# Binding a PilZ Domain with a Nanobody: Edits across Three Loops

The target was a PilZ domain-containing protein from Shewanellaceae, possibly one domain of a longer chain. Many PilZ domains are known as receptors for the bacterial messenger cyclic di-GMP. The binder was a nanobody, a single antibody domain that reaches its target mainly through three loops, CDR1 to CDR3.

Target sequence: MPTTEKRRSTRIELDYLKVQLEWTDDNGLPRHQIVSCMDISQIGIRFECPFPFSLGSYVCITFNPGTDIAISVTGQVCRCATQALDTFHVALQINLEDAPQDFGEMN

Starting nanobody: QVQLQESGGGLVQAGGSLRLSCAASGSTFRIFLMGWYRQAPGKQRELVAVILGGKTAYADSVKGRFTISRDNAKNTVYLQMDSLRPEDTAVYYCNALVSSGRLAEYWGQGTQVTVSS

The predicted pose of the binder on its target:
Amino acid sequence: MPTTEKRRSTRIELDYLKVQLEWTDDNGLPRHQIVSCMDISQIGIRFECPFPFSLGSYVCITFNPGTDIAISVTGQVCRCATQALDTFHVALQINLEDAPQDFGEMN
Amino acid sequence: QVQLQESGGGLVQAGGSLRLSCAASGSTFRIFLMGWYRQAPGKQRELVAVILGGKTAYADSVKGRFTISRDNAKNTVYLQMDSLRPEDTAVYYCNALVSSGRLAEYWGQGTQVTVSS
Repeated sequence: MPTTEKRRSTRIELDYLKVQLEWTDDNGLPRHQIVSCMDISQIGIRFECPFPFSLGSYVCITFNPGTDIAISVTGQVCRCATQALDTFHVALQINLEDAPQDFGEMN
Repeated sequence: QVQLQESGGGLVQAGGSLRLSCAASGSTFRIFLMGWYRQAPGKQRELVAVILGGKTAYADSVKGRFTISRDNAKNTVYLQMDSLRPEDTAVYYCNALVSSGRLAEYWGQGTQVTVSS
């Protein structure tokens, strides 16, 4: 079998990805919640949750939660939109040091 | 479309080292989270190491022996495997979480690592 032959990578589309949020609520109490990540972009992460967040709130988001390979970033809430009763779409702007990099990005 | 190409696998004696590479190529995309999985014959695939920006995490079974790193200029992620053991024998797969409008996972074809005693 030729070792130099290019092969297509397998692509699996995700409807959403489970992540853990951690934050301090308005009463100063630590909170955590598993939510569905809907989208990831250079400027932030968008997720769906059953309650709203105040704009500017700091939220820590953890990928691979509950595993030894969990990995976390912190961001600030930049958008919170009501979708339905007890359903909110929240956008989290992440720190530039933690932001994804484009391969071949010009700068 | 993103393509992931693994290389660097092979046969090595126990206690030896190998360096796996995963070169990412394709059109406009943003790779957010990359990692290595492995699957030994008859076993479930397991996550070995992940990298997100400057942060890394490892499965307990490989901590202190494996190091994941990223070279953005070459669009390549590496897995340096030291102090290899026969139980590290597996097909190693590169994985990337990519967003280009929707979240998707991409998987390489795998590279065989065999550690003999």

Residues in both chains were numbered sequentially, not by an antibody scheme. Everything below, structures and outcomes alike, was computed from a model's scoring of the interface; nothing was measured, and whether any of these designs binds is unknown.

The site combined a greasy strand surface (I12, I40, F63, I71) with loops carrying charge (R7, R8, E97, D98) and a tail ending near F103. In the starting model, the binder's CDR3 ran along the target's T10 to L14 with paired backbones, CDR2 covered I69 and I71, and CDR1 reached I40, F63 and F103. Each candidate below was compared with the reference, the best design at that point.

## CDR3 along the T10 to L14 strand

Binding to the target after R102->W was predicted to be much reduced, and the edit was dropped. R102, in CDR3, had made only light contact with the target's E13, and the model could not place W102 reliably. A likely reason is that tryptophan gave up a positive charge close to an acidic residue.

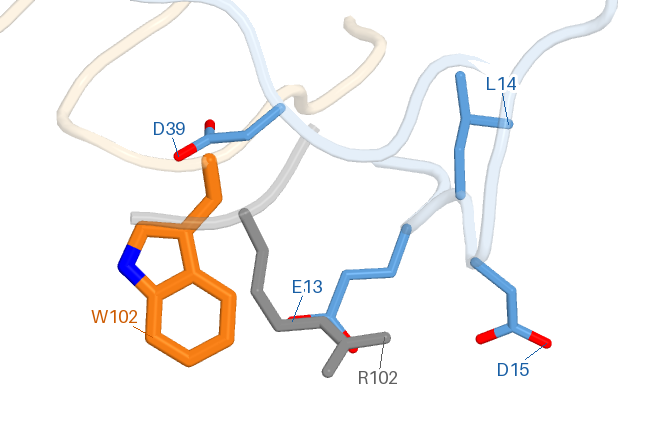
R102->W near target residues E13, L14, D15 and D39, with the old side chain in gray, the new one in orange and the target in blue. Each close-up shows one of several predicted models, with close polar atoms joined by dashes; the text follows the consensus of the predictions, so the two can differ.

Carrying L103->W + E105->D, the binder was modelled as forming a weaker interaction with the target than the reference did, so the reference stood. L103 had paired its backbone with L14 while its side chain lay among L14, C37, M38, D39 and I40. E105 had paired its backbone with I12 and rested on L14. Neither replacement settled into a dependable position. The larger tryptophan may have crowded a pocket that leucine filled, but the two edits cannot be separated.

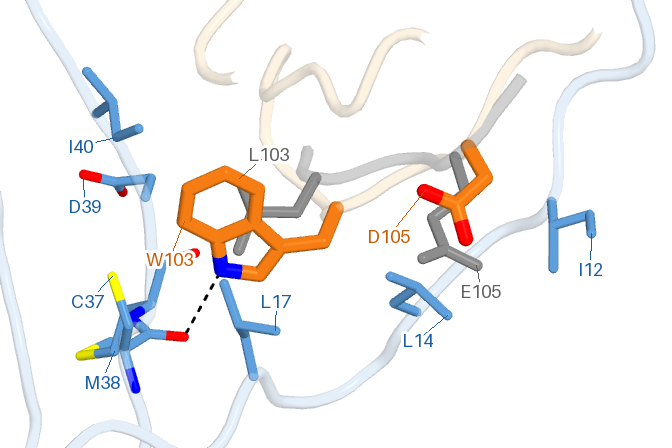
L103->W and E105->D beside target residues I12, L14, L17, C37, M38, D39 and I40.

S99->Y in the binder was expected to lower affinity for the target by a wide margin, and it was not kept. The S99 side chain had hydrogen-bonded to D39 and to the backbone of I40. No trustworthy placement emerged for Y99, perhaps because so large a side chain had little room there.

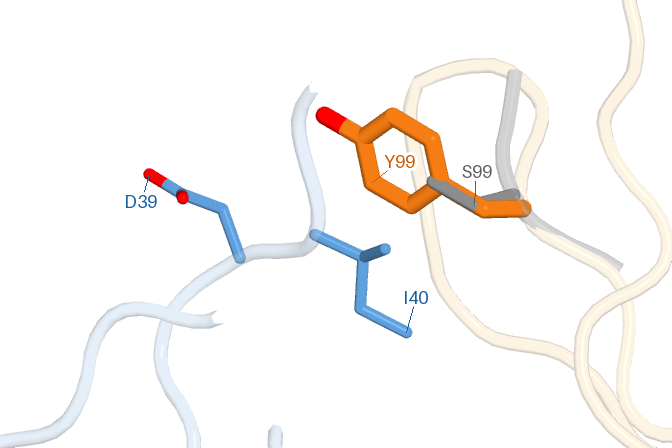
S99->Y beside target residues D39 and I40.

Applied to the reference, Y106->R was predicted to disfavor binding, and Y106 was retained. This CDR3 tyrosine had both hydrogen-bonded to the target's R11 and lain against it. The position of R106 was uncertain. Setting one arginine against another probably brought like charges together.

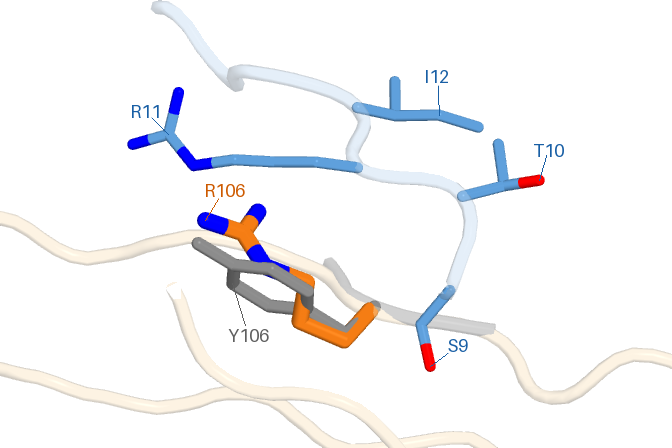
Y106->R, laid onto the earlier design's pose, near target residues S9, T10, R11 and I12.

## CDR2 over I69 and I71

The model suggested that A57->W left affinity for the target far lower than before; the reference kept its alanine. A57, in CDR2, had sat snugly against I69. W57 had no well-defined place in the model, which would fit a spot too tight for a bulky ring, greasy though the surroundings were.

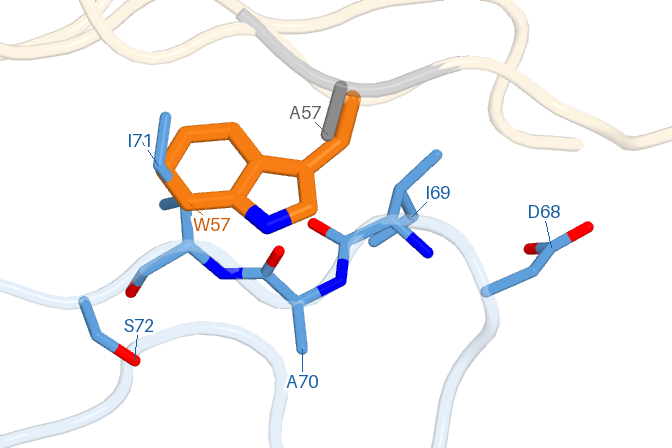
A57->W, laid onto the earlier design's pose, near target residues D68, I69, A70, I71 and S72.

If K55->S was introduced into the binder, binding to the target was predicted to weaken, and the edit went no further. K55 had covered I71 with its long chain and hydrogen-bonded to the backbone of S72. S55 could not be positioned with confidence. Serine is shorter and uncharged, so it probably could not replace both contacts.

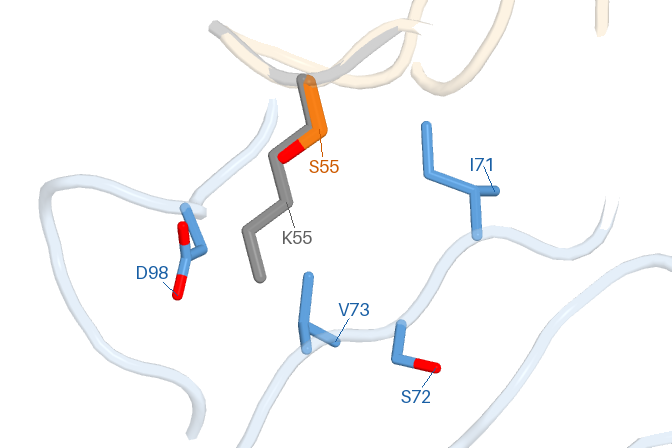
K55->S, laid onto the earlier design's pose, near target residues I71, S72, V73 and D98.

## All three loops, from F103 to R11

Binding to the target after F29->G + S99->Y + Y106->T was predicted to be reduced, leaving the reference as it was. F29, in CDR1, had rested on the target's F103; S99 had bonded to D39 and I40, and Y106 to R11. None of the three new residues was placed reliably. Glycine and threonine both removed aromatic surface, while tyrosine added bulk at position 99, but the shares of blame are unknown.

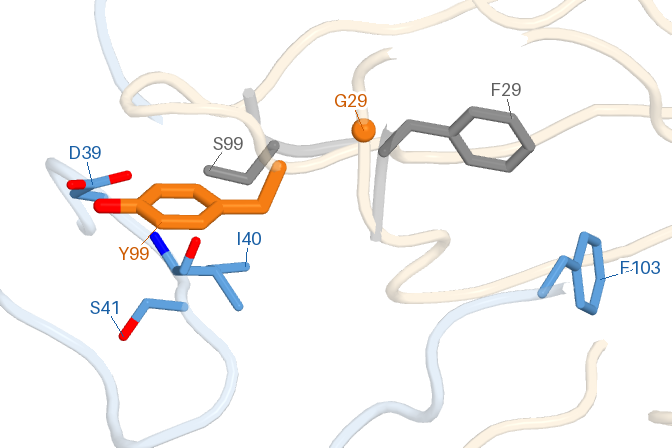
S99->Y and F29->G, laid onto the earlier design's pose, near target residues D39, I40, S41 and F103.

Carrying F32->M + A57->M + Y106->W, the binder was modelled as holding the target less strongly than the reference, which stayed unchanged. F32, in CDR1, had spread over I40, I45, F63 and P100, A57 had touched I69, and Y106 had engaged R11. All three replacements were poorly defined. One plausible factor is the loss of an aromatic ring at position 32, though the candidate does not isolate it.

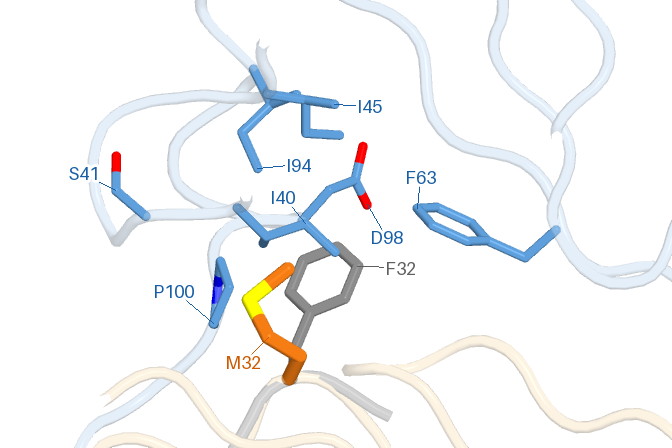
F32->M, laid onto the earlier design's pose, near target residues I40, S41, I45, F63, I94, D98 and P100.

G101->P + A104->G in the binder was expected to lower affinity for the target, and neither edit was carried forward. G101 had only brushed D39, whereas A104 had lain against R11. Both new residues were uncertain in the model. Glycine lacks the small side chain with which alanine met R11, but whether this or the proline mattered more is open.

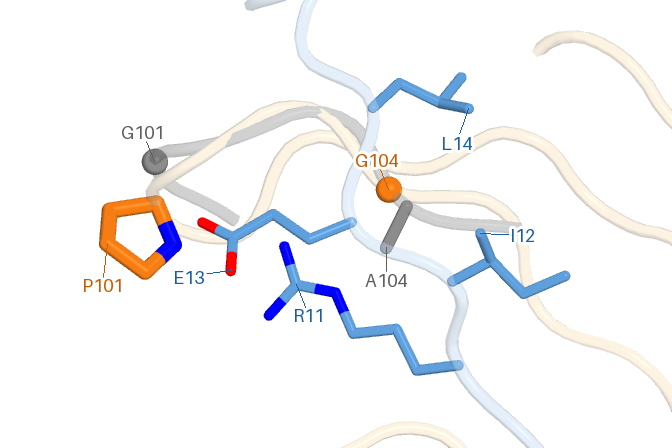
A104->G and G101->P near target residues R11, I12, E13 and L14.

## CDR1 and CDR2 facing F103 and D98

Applied to the reference, F29->Y + G54->R was predicted to favor binding, and the candidate became the new reference. Y29 paired its backbone with that of F103, where F29 had used its side chain. G54, in CDR2, had made no steady contact; R54 came lightly within reach of E97 and D98. Elsewhere, F32 gained I94, V50 gained I69 and K55 gained S72. Arginine's positive charge suits the two acidic residues, but the benefit cannot be assigned to either edit alone.

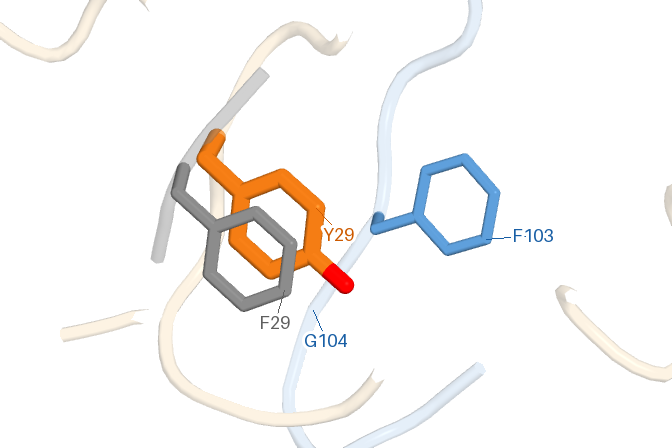
F29->Y near target residues F103 and G104.

The model suggested that G53->P left affinity for the target higher than before, so P53 joined the reference. G53 had barely met D98, while P53 lay against P100. Nearby, R54 settled on E97 and K55 formed a salt bridge with D98; the side chain of Q3 also hydrogen-bonded to the backbone of S9. There were costs: R30 lost its salt bridge with D102 and its contact with Q42, and F32 lost P100. Proline's added nonpolar surface probably helped.

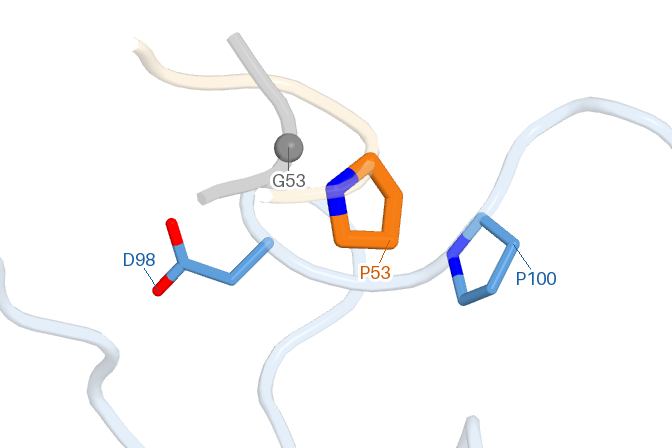
G53->P near target residues D98 and P100.

## CDR3 at D39 and I40

If S99->G was introduced into the binder, binding to the target was predicted to improve, and G99 was carried forward. The serine's hydrogen bonds disappeared, leaving G99 in only light contact with D39 and I40. Its neighbor S100 took over, its backbone bonding to D39 and pairing with I40. L103 lost C37, and R30 came close to the like-charged R11. The smaller residue may have let the loop's backbone sit closer.

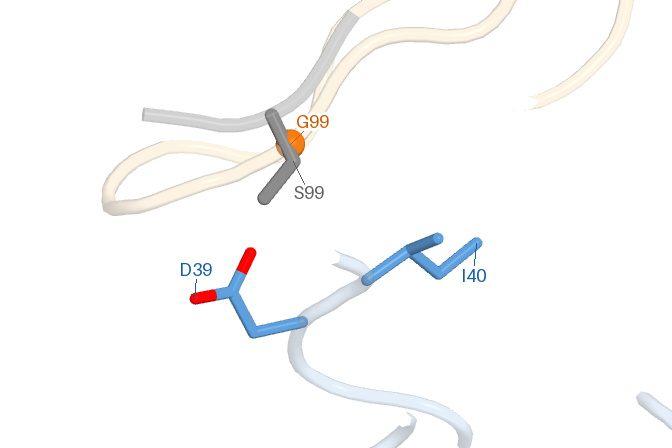
S99->G beside target residues D39 and I40.

## CDR1 and CDR2 over F63, I69 and I71

Binding to the target after Y29->F + L33->M + Y58->L was predicted to improve, and all three edits entered the reference. Y29 had hydrogen-bonded to Q42 through its backbone; F29 only skimmed Q42, while the backbone of I31 took up a bond there. M33, in CDR1, rested on F63, which L33 had scarcely reached. L58, in CDR2, touched D68 and I69 as lightly as Y58 had. Q5 also gained contact with R7. Methionine's nonpolar contact with F63 is a reasonable explanation, not an isolated one.

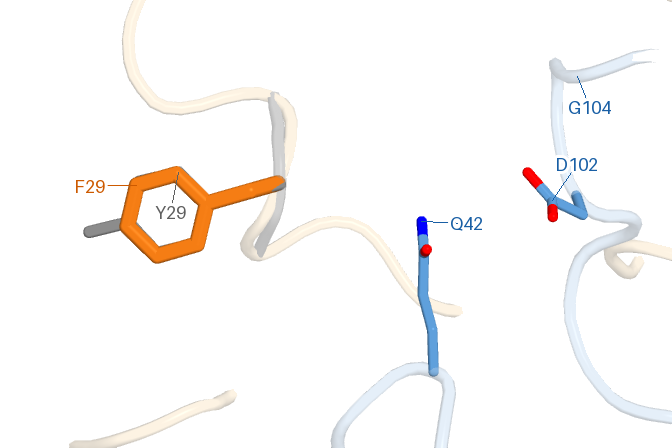
Y29->F near target residues Q42, D102 and G104.

Carrying L58->F, the binder was modelled as forming an interaction with the target that roughly matched that of the reference, so L58 stayed. Both residues made the same faint contact with D68 and I69, which may be why the exchange mattered little. Q5 lost R7, and R102 was no longer close to the like-charged R11.

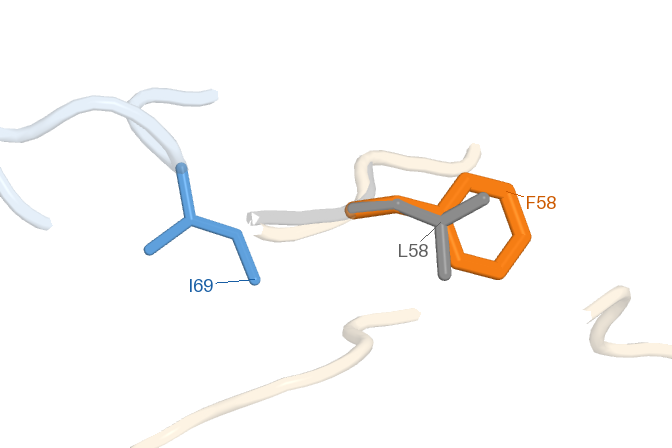
L58->F near target residue I69.

L52->G in the binder was expected to lower affinity for the target severely, and it was discarded. L52, in CDR2, had lain on I71; G52 hardly met it. V50 also lost I69, and K55 lost its salt bridge with D98. New contacts with F103 from I31, M34 and R70 did not compensate. Removing a greasy side chain from a greasy surface is the likely cause.

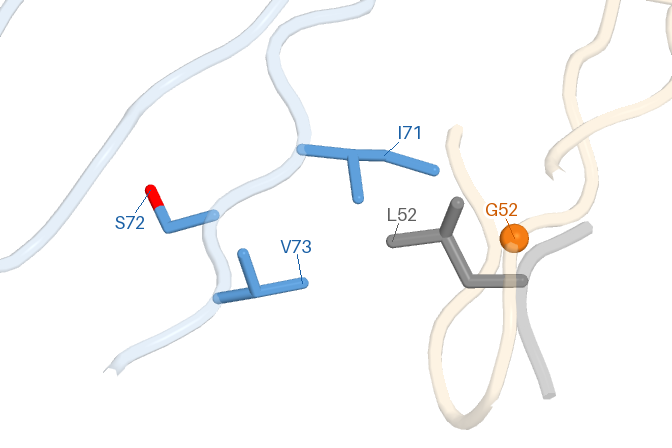
L52->G near target residues I71, S72 and V73.

Applied to the reference, F32->A + V50->F was predicted to disfavor binding strongly, and neither edit was retained. A32 kept I40 but lost F63. F50 kept I69 and I71 and even added N64. At the rim, P53 moved from P100 to L96, and R54 lost D98. The smaller side chain at position 32 probably cost nonpolar contact, but the pairing leaves the role of F50 unresolved.

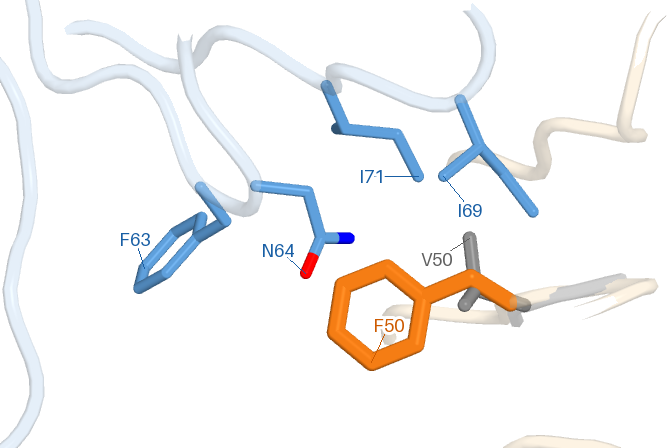
V50->F near target residues F63, N64, I69 and I71.

## The complete interface

The best design overall was the reference carrying F29, M33, P53, R54, L58 and G99, predicted to bind far better than the starting nanobody.

Final nanobody: QVQLQESGGGLVQAGGSLRLSCAASGSTFRIFMMGWYRQAPGKQRELVAVILPRKTALADSVKGRFTISRDNAKNTVYLQMDSLRPEDTAVYYCNALVGSGRLAEYWGQGTQVTVSS

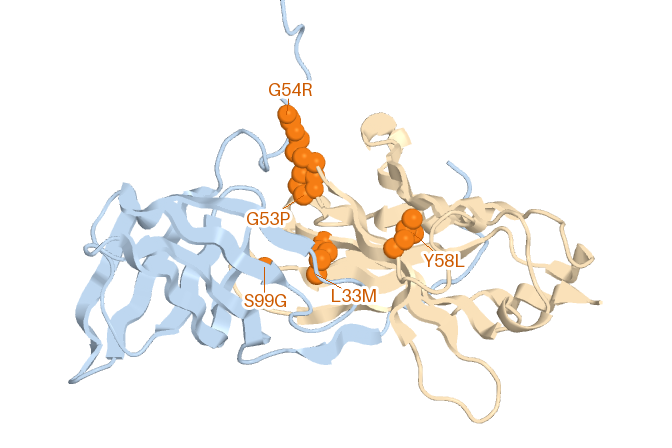
The whole final complex, with the target in pale blue, the binder in pale orange and the side chains that differ from the start as orange spheres.

## What this target wants from a binder

The predictions favored a greasy center with charged edges. Over I71, L52 was the clearest requirement: a nonpolar side chain belonged there, and glycine was costly. F32 probably needed its aromatic ring over I40 and F63, although both replacements were tested alongside other edits. M33 may have helped at F63, with the same reservation.

At the rim, a long, positively charged K55 suited I71, S72 and D98, and serine did not replace it. P53 was favored on its own against P100. R54 suited E97 and D98 in charge, but its benefit was never isolated.

In CDR3, position 99 favored a small residue: glycine surpassed serine, and tyrosine was strongly disfavored. R102 was better left positive near E13, where the final model showed a salt bridge. Y106 was best kept against R11; arginine failed alone, and threonine and tryptophan only in combinations. L103 and E105 seemed worth preserving along L14 and I12, though they were changed only together.

The main things to avoid were tryptophan at position 57, where alanine fitted beside I69, and added positive charge facing R11. Position 58 appeared tolerant, with leucine and phenylalanine nearly equivalent. Position 29 remained unsettled, since both tyrosine and phenylalanine appeared in improved candidates alongside other edits.